# Side-chain swaps in a minibinder against actin-depolymerizing factor 2

The target was actin-depolymerizing factor 2 from land plants, a member of the ADF/cofilin family that drives actin filament turnover. The site centred on a helix and the loop leading into it, a surface that mixed charged and nonpolar side chains.

Target sequence: MANSSSGLAVSDECKVKFRDLKARRSFRFIVFRIDDKDMEIKVDRLGEPNQGYGDFTDSLPADECRYAIYDLDFTTVENCQKSKIFFFSWSPDTARTRSKMLYASSKDRFRRELDGIQCEIQATDPSEMSLDIVKSRTN

The binder was a 64-residue minibinder that faced the site with two helices joined by a loop.

Starting sequence: SIDHSPAGIIARRARIPRRRLSKEFRPLLRRVAARGGMTPDDRVEFERFAAIDDALYALYEANQ

The two are predicted to dock like this:
Amino acid sequence: MANSSSGLAVSDECKVKFRDLKARRSFRFIVFRIDDKDMEIKVDRLGEPNQGYGDFTDSLPADECRYAIYDLDFTTVENCQKSKIFFFSWSPDTARTRSKMLYASSKDRFRRELDGIQCEIQATDPSEMSLDIVKSRTN
Amino acid sequence: SIDHSPAGIIARRARIPRRRLSKEFRPLLRRVAARGGMTPDDRVEFERFAAIDDALYALYEANQ
Repeated sequence: MANSSSGLAVSDECKVKFRDLKARRSFRFIVFRIDDKDMEIKVDRLGEPNQGYGDFTDSLPADECRYAIYDLDFTTVENCQKSKIFFFSWSPDTARTRSKMLYASSKDRFRRELDGIQCEIQATDPSEMSLDIVKSRTN
Repeated sequence: SIDHSPAGIIARRARIPRRRLSKEFRPLLRRVAARGGMTPDDRVEFERFAAIDDALYALYEANQ
């Protein structure tokens, strides 16, 4: 059981769903939310495999923090199909200060619970996580 | 209700816009995210920002 030293726990569902995404490609993305009443990170939203990046960015609230995973499929210059697992820290400027800090200070511990993350992006608005930016990190 | 603490008084008198507070907070936020946690000095700075944010939010709600 992965509990943070600061009292923030990671729900089993987060780990189960991430494992399913990684091993079985069951989800295009997973959005996570810290429930500060329970002091626990929980699954907020699941993206179906046929959904895309626009569906993912639309799933992020404009004024609340989230963590997320997006499983990006791409073709290399050598015409090989590959995928890369991206971790997102979504921290919009309009979110409350306490929420921003809670997410910022919990990020590394949560990320360590999710074995196999290959890239990380920190964004405060959609322009900081445009698909062009994400694709530039695949090389 | 209105916060009459020193932080609440400062926020009302200074009338710090929520946008300005977010800009001033961003460097601390980035440092904590990159480091993976707060130092004791970070916590002191954070609590000051959080108290101001609480006061501004209370003022915003009072004017709804």

At each step, a script made one swap in the parent sequence, meaning the best design up to that point. All structures and binding effects were computed rather than measured, so they may be mistaken.

## The second binder helix and target residues R96 to M101

The first step was F46W. In the binder's second helix, F46 rested against target T97, R98 and M101. Predicted binding was greatly diminished by the swap. The tryptophan kept only M101, and binder L29 lost its contact with target A104. The larger ring probably could not settle into the space that phenylalanine had filled.

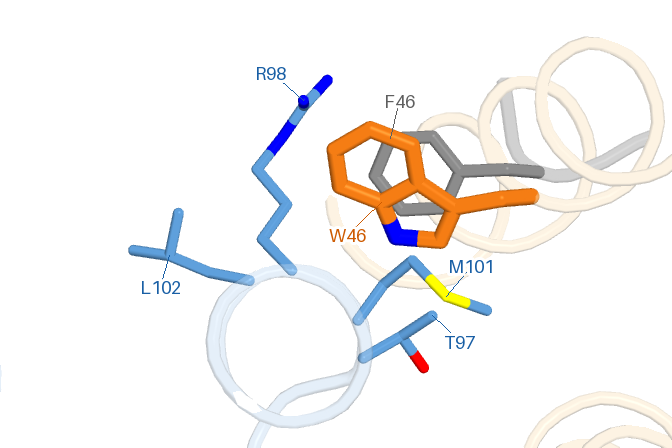
F46W beside target T97, R98, M101 and L102, with the old side chain gray, the new one orange and target residues blue. Throughout, dashed lines are the polar contacts of just the one model drawn; the text counts only contacts that most of the models share.

Next came A50Y, a turn along the same helix, where the alanine lay against target R98. With this variant, binding was expected to fall far below that of the parent sequence. The complex could not be modelled reliably, so there were no new contacts to inspect. A plausible reading was that the gap held a methyl group but had no room for an aromatic ring.

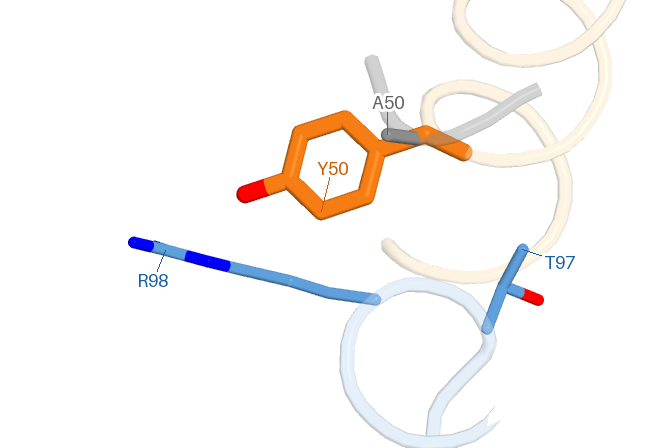
A50Y with target T97 and R98.

F46L put a smaller, aliphatic side chain in place of the ring that met target T97, R98 and M101. Under this swap, predicted affinity went down sharply. Leucine reached only M101, although binder S22 gained a hydrogen bond to target D93 and binder L29 picked up target M101. Since larger and smaller replacements both lost T97 and R98, the position appeared to need phenylalanine's shape as well as its hydrophobicity.

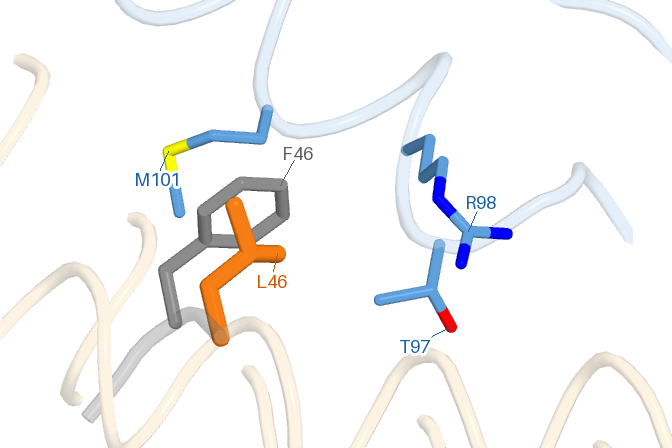
F46L with target T97, R98 and M101.

D53M replaced a second-helix aspartate that formed a salt bridge with target R96, sat against T97 and hydrogen-bonded to the T97 backbone. The prediction marked it as probably a far worse binder. No dependable binding pose emerged. Methionine lacked the charge and was a poor hydrogen-bond acceptor, which likely left those target groups without a partner.

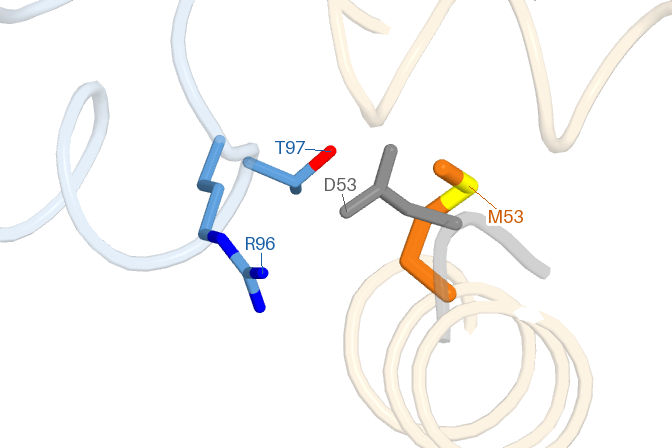
D53M with target R96 and T97.

D53Y offered a ring and a hydroxyl in place of the same carboxylate beside target R96 and T97. Introducing it brought a steep decline in computed binding, and the binder's placement was again uncertain. Taken with the methionine result, this suggested that the spot called for a short, negatively charged group able to serve both the arginine and the backbone.

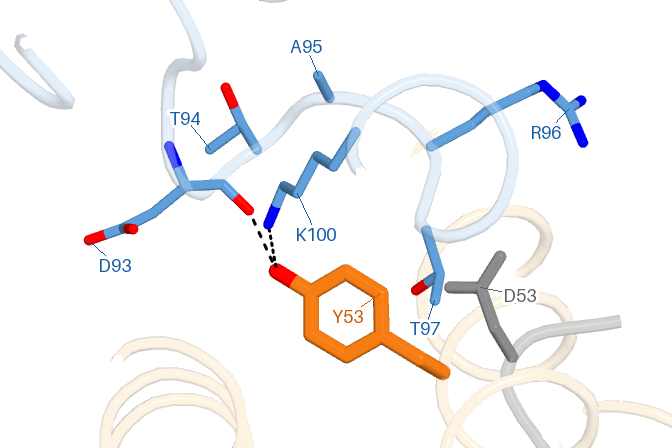
D53Y with target D93, T94, A95, R96, T97 and K100.

D54L changed the neighbouring aspartate, which made salt bridges with target R96 and R98. Modelled binding was severely diminished, and no trustworthy structure of the complex came out. Leucine branched much as aspartate did but carried no charge, so the lost pairing with the arginines was the likely cause.

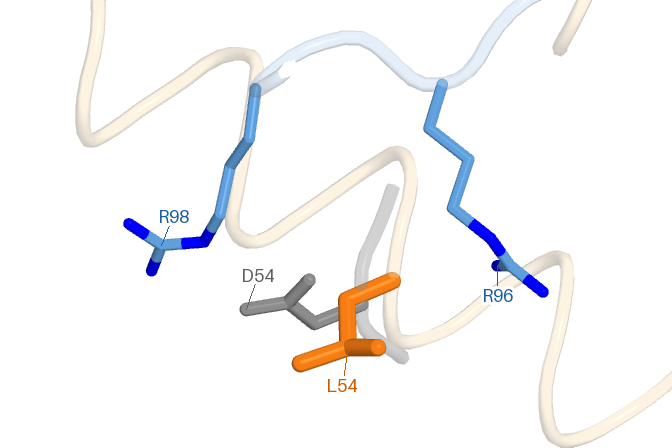
D54L with target R96 and R98.

## Around the target loop and helix

R18Q moved to the binder's first helix, where R18 only grazed target T94. For this variant, binding was expected to stay about level with the parent sequence, which kept its arginine. The glutamine made no lasting contact with the target. Apparently the original side chain had little to lose here.

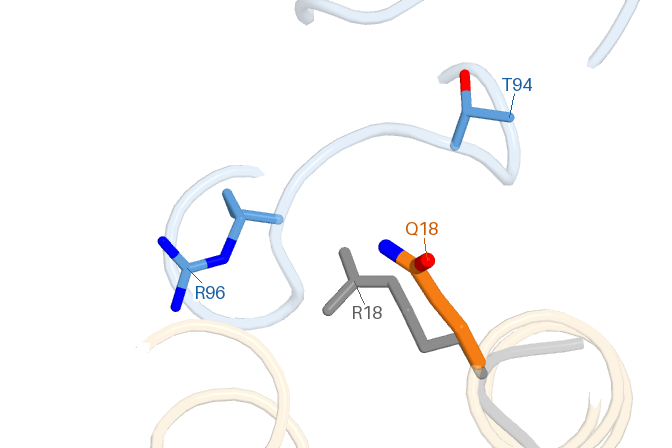
R18Q with target T94 and R96.

M38A shortened a methionine in the binder's connecting loop that leaned on target M101. Under this swap, predicted affinity went down. Alanine scarcely reached M101, and binder L28 lost its contact with that residue too. M38 seemed to complete a nonpolar enclosure around the target methionine, and trimming it probably left one side open.

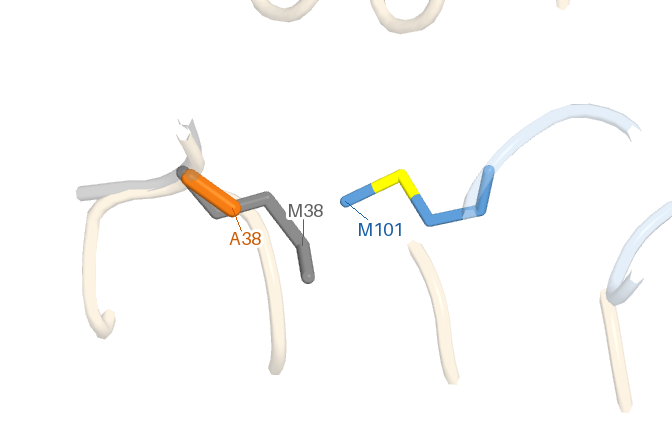
M38A with target M101.

D54W placed a bulky indole where the binder's aspartate had paired with target R96 and R98. It was assessed as probably a much poorer binder, with no well-defined predicted pose. Aromatic rings can stack on arginine, but nothing here suggested that stacking could stand in for the negative charge.

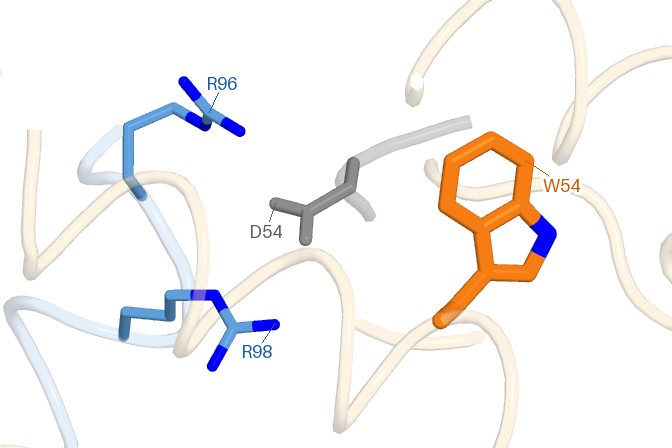
D54W with target R96 and R98, the variant laid onto the earlier design's pose.

Y57W enlarged a ring farther along the second helix that lay against target R96. Introducing it gave no real shift in predicted binding, and the tyrosine was retained. Tryptophan kept the R96 contact, presumably because either flat ring could lie alongside the arginine.

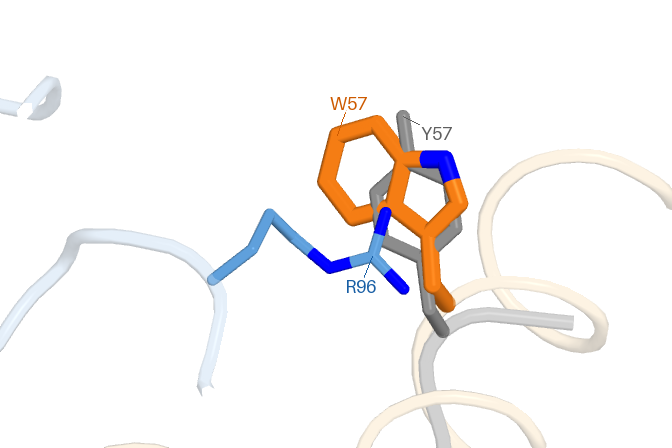
Y57W with target R96.

## The first binder helix and target residues S91 to M101

The next step was R19I, at a first-helix arginine with no persistent target contact. Predicted binding was enhanced by it, and the variant became the parent sequence. Isoleucine settled against target D93 and T94. New hydrogen bonds also ran from binder R18 to the target T94 backbone, from binder S22 to target D93 and from binder R26 to target T124, while binder L29 lost target A104. A compact, branched side chain may have seated the helix against the loop better than a long, flexible one, helping its neighbours find partners.

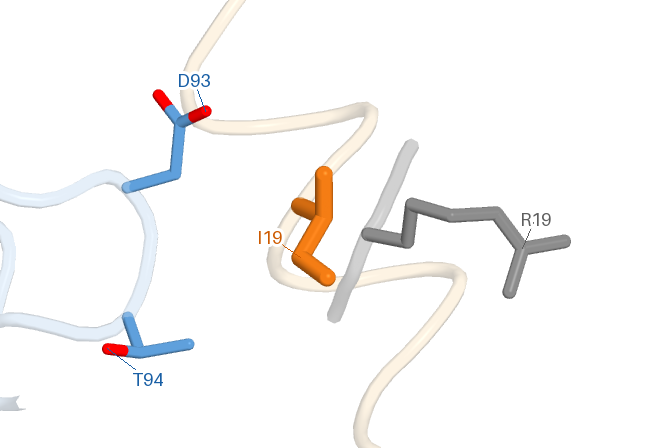
R19I with target D93 and T94.

L29E put a charge on the first helix where, in this parent sequence, leucine touched target K100 and M101. With this variant, binding was expected to increase, so the swap was carried forward alongside R19I. Glutamate gave up M101 but stayed against K100 and formed a hydrogen bond with target S91. Its methylene groups probably preserved some packing while its tip reached a polar partner. The lysine's positive charge may have helped too, although no salt bridge was seen.

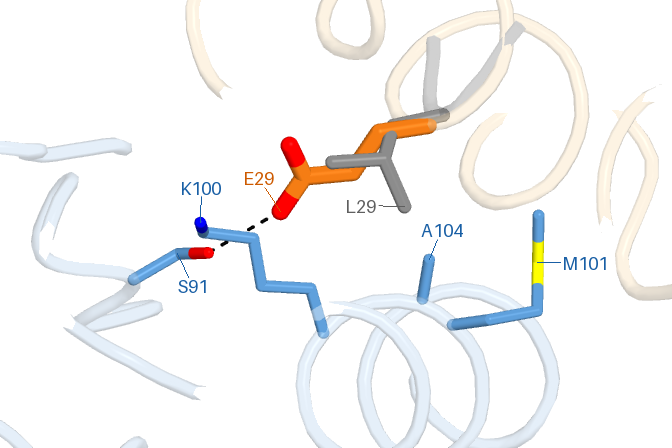
L29E with target S91, K100, M101 and A104.

## The target arginines, the binder loop and the rim

D54W was then tried in the updated parent sequence, again replacing the aspartate that bridged target R96 and R98. Under this swap, computed affinity dropped a long way. The binder shifted, and tryptophan only brushed the arginines. Binder R18 lost its hydrogen bond to the target T94 backbone, and binder K23 lost a salt bridge with target D93. These losses on the other helix suggested that D54 helped position the whole binder.

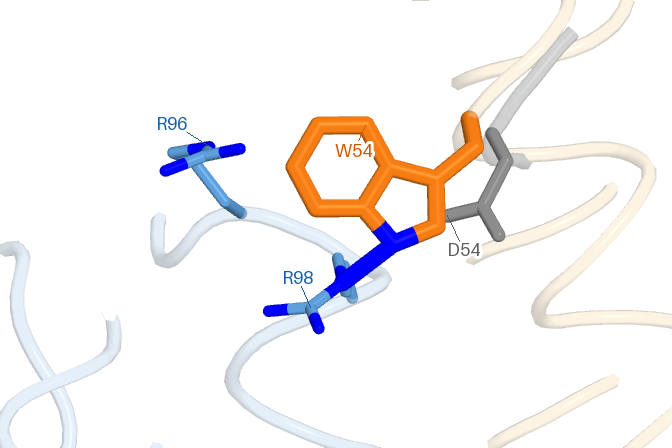
D54W with target R96 and R98, the old binder laid onto the new pose.

M38L changed the binder loop methionine that rested on target M101. The prediction read as a probably neutral change, and methionine stayed. Leucine maintained the M101 contact. Set beside the alanine result, this implied that the position needed enough nonpolar bulk to reach the target, with no special role for sulfur.

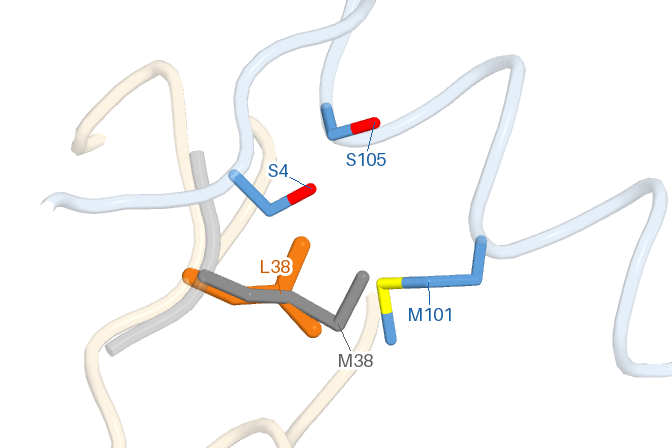
M38L with target S4, M101 and S105.

P17A replaced a first-helix proline that had no regular contact with the target. Introducing it gave an improvement in predicted binding, and it joined R19I and L29E in the parent sequence. Alanine did not engage the target either, so its own contacts could not explain the gain, but binder R18 acquired a hydrogen bond to the target A95 backbone. Alanine favors helices and has the backbone NH that proline lacks, so it may have steadied or slightly repositioned this stretch.

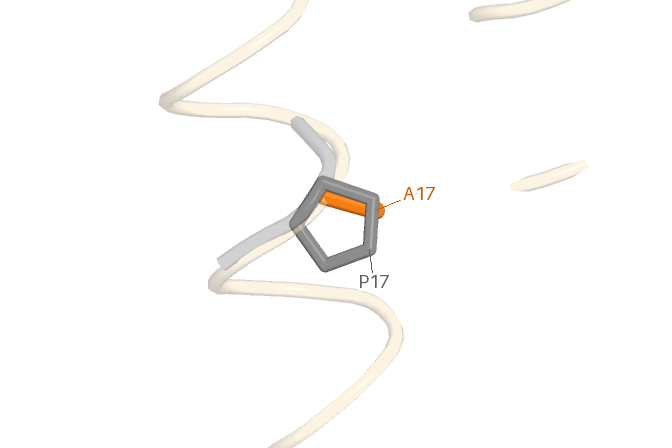
P17A, with no target residue close enough to be drawn.

E47R reversed the charge of a second-helix glutamate that formed a salt bridge with target R98. Modelled binding was essentially unaffected, and the swap was not kept. The arginine found no stable partner on the target. It could probably turn toward solvent while binder D54 still paired with R98, a reminder that a salt bridge in a model need not contribute much.

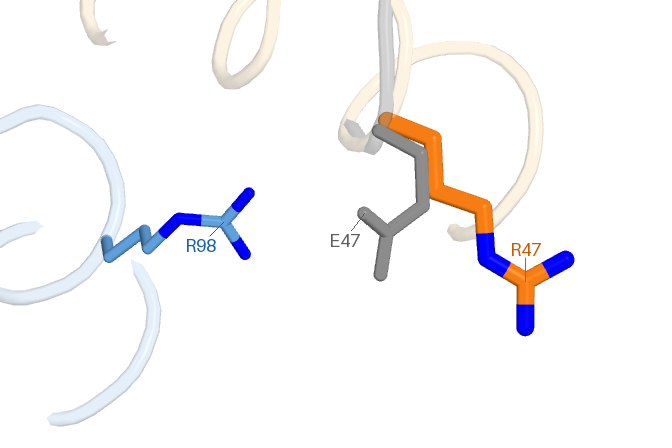
E47R with target R98.

K23E reversed a charge on the first helix, where the lysine lay against target D93 and formed a salt bridge with it. For this variant, binding was expected to remain roughly level with the parent sequence, which kept K23. The glutamate ended up near the like-charged D93. The contacts did not explain why this was tolerated, though water may have screened the repulsion.

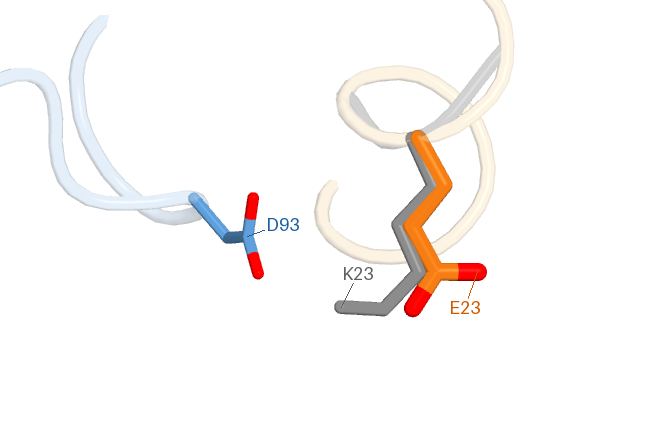
K23E with target D93.

R43L replaced a second-helix arginine that made only glancing contact with target S4. Under this swap, predicted affinity held about steady, and the parent sequence was unchanged. Leucine had no consistent target contact, so there was probably no nonpolar surface within its reach.

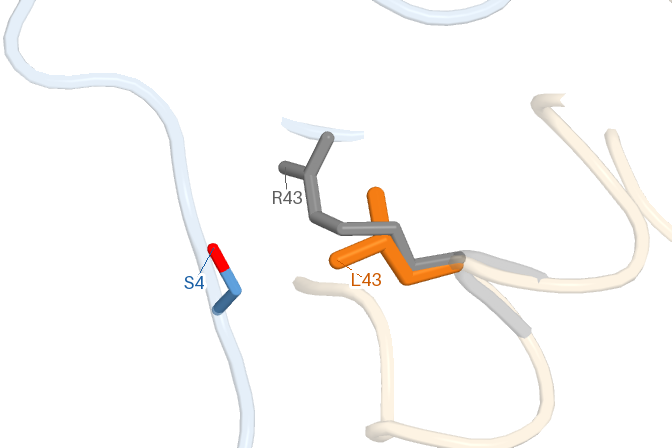
R43L with target S4.

R35T shortened an arginine at the end of the first helix that rested against target N3. This was predicted to be a more or less neutral change and was not carried forward. Threonine lost touch with the target, while binder R30 gained a salt bridge with target E128. Either the N3 contact mattered little or the new pairing offset its loss.

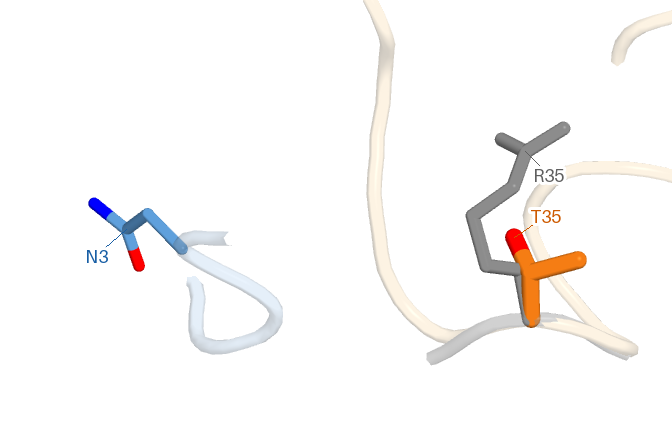
R35T with target N3.

## The interface as a whole

The best design in the series carried P17A, R19I and L29E. It was predicted to bind far better than the starting sequence, and its interface was modelled with confidence.

Final sequence: SIDHSPAGIIARRARIARIRLSKEFRPLERRVAARGGMTPDDRVEFERFAAIDDALYALYEANQ

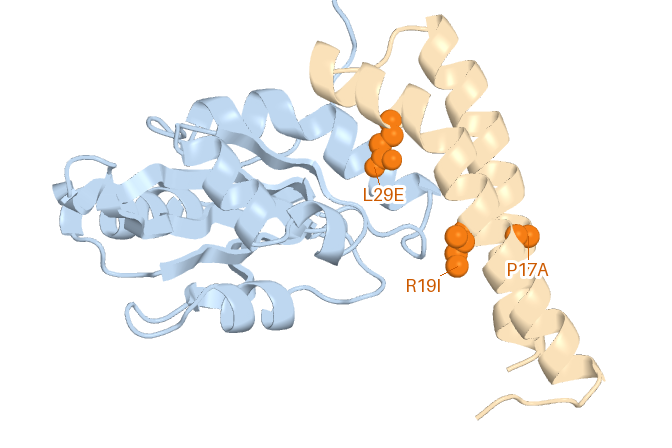
The whole final complex, with the target pale blue, the binder pale orange and the side chains that differ from the start as orange spheres.

The predictions favored short acidic side chains facing the target's R96 to R98 stretch. Binder D53 paired with R96 and the T97 backbone, while binder D54 bridged R96 and R98, and every uncharged replacement tried carried a large predicted cost. Close by, binder position 50 favored alanine over a bulky ring, and position 46 favored phenylalanine over both tryptophan and leucine.

Target M101 was best served by nonpolar surroundings. Besides F46, these came from binder F25, L28 and V32, which were never varied, and from position 38, where methionine or leucine sufficed but alanine fell short. Along the first helix, the predictions preferred isoleucine at 19 against target D93 and T94, glutamate at 29 beside target S91 and K100, and alanine over proline at 17.

Binder positions 18, 23, 35, 43 and 47 each tolerated the one swap tried, and 57 accepted either tyrosine or tryptophan, making them reasonable places to explore other side chains. The changes to avoid, according to the predictions, were removing the carboxylate at 53 or 54, crowding position 50, resizing the side chain at 46 and thinning the nonpolar cover over target M101.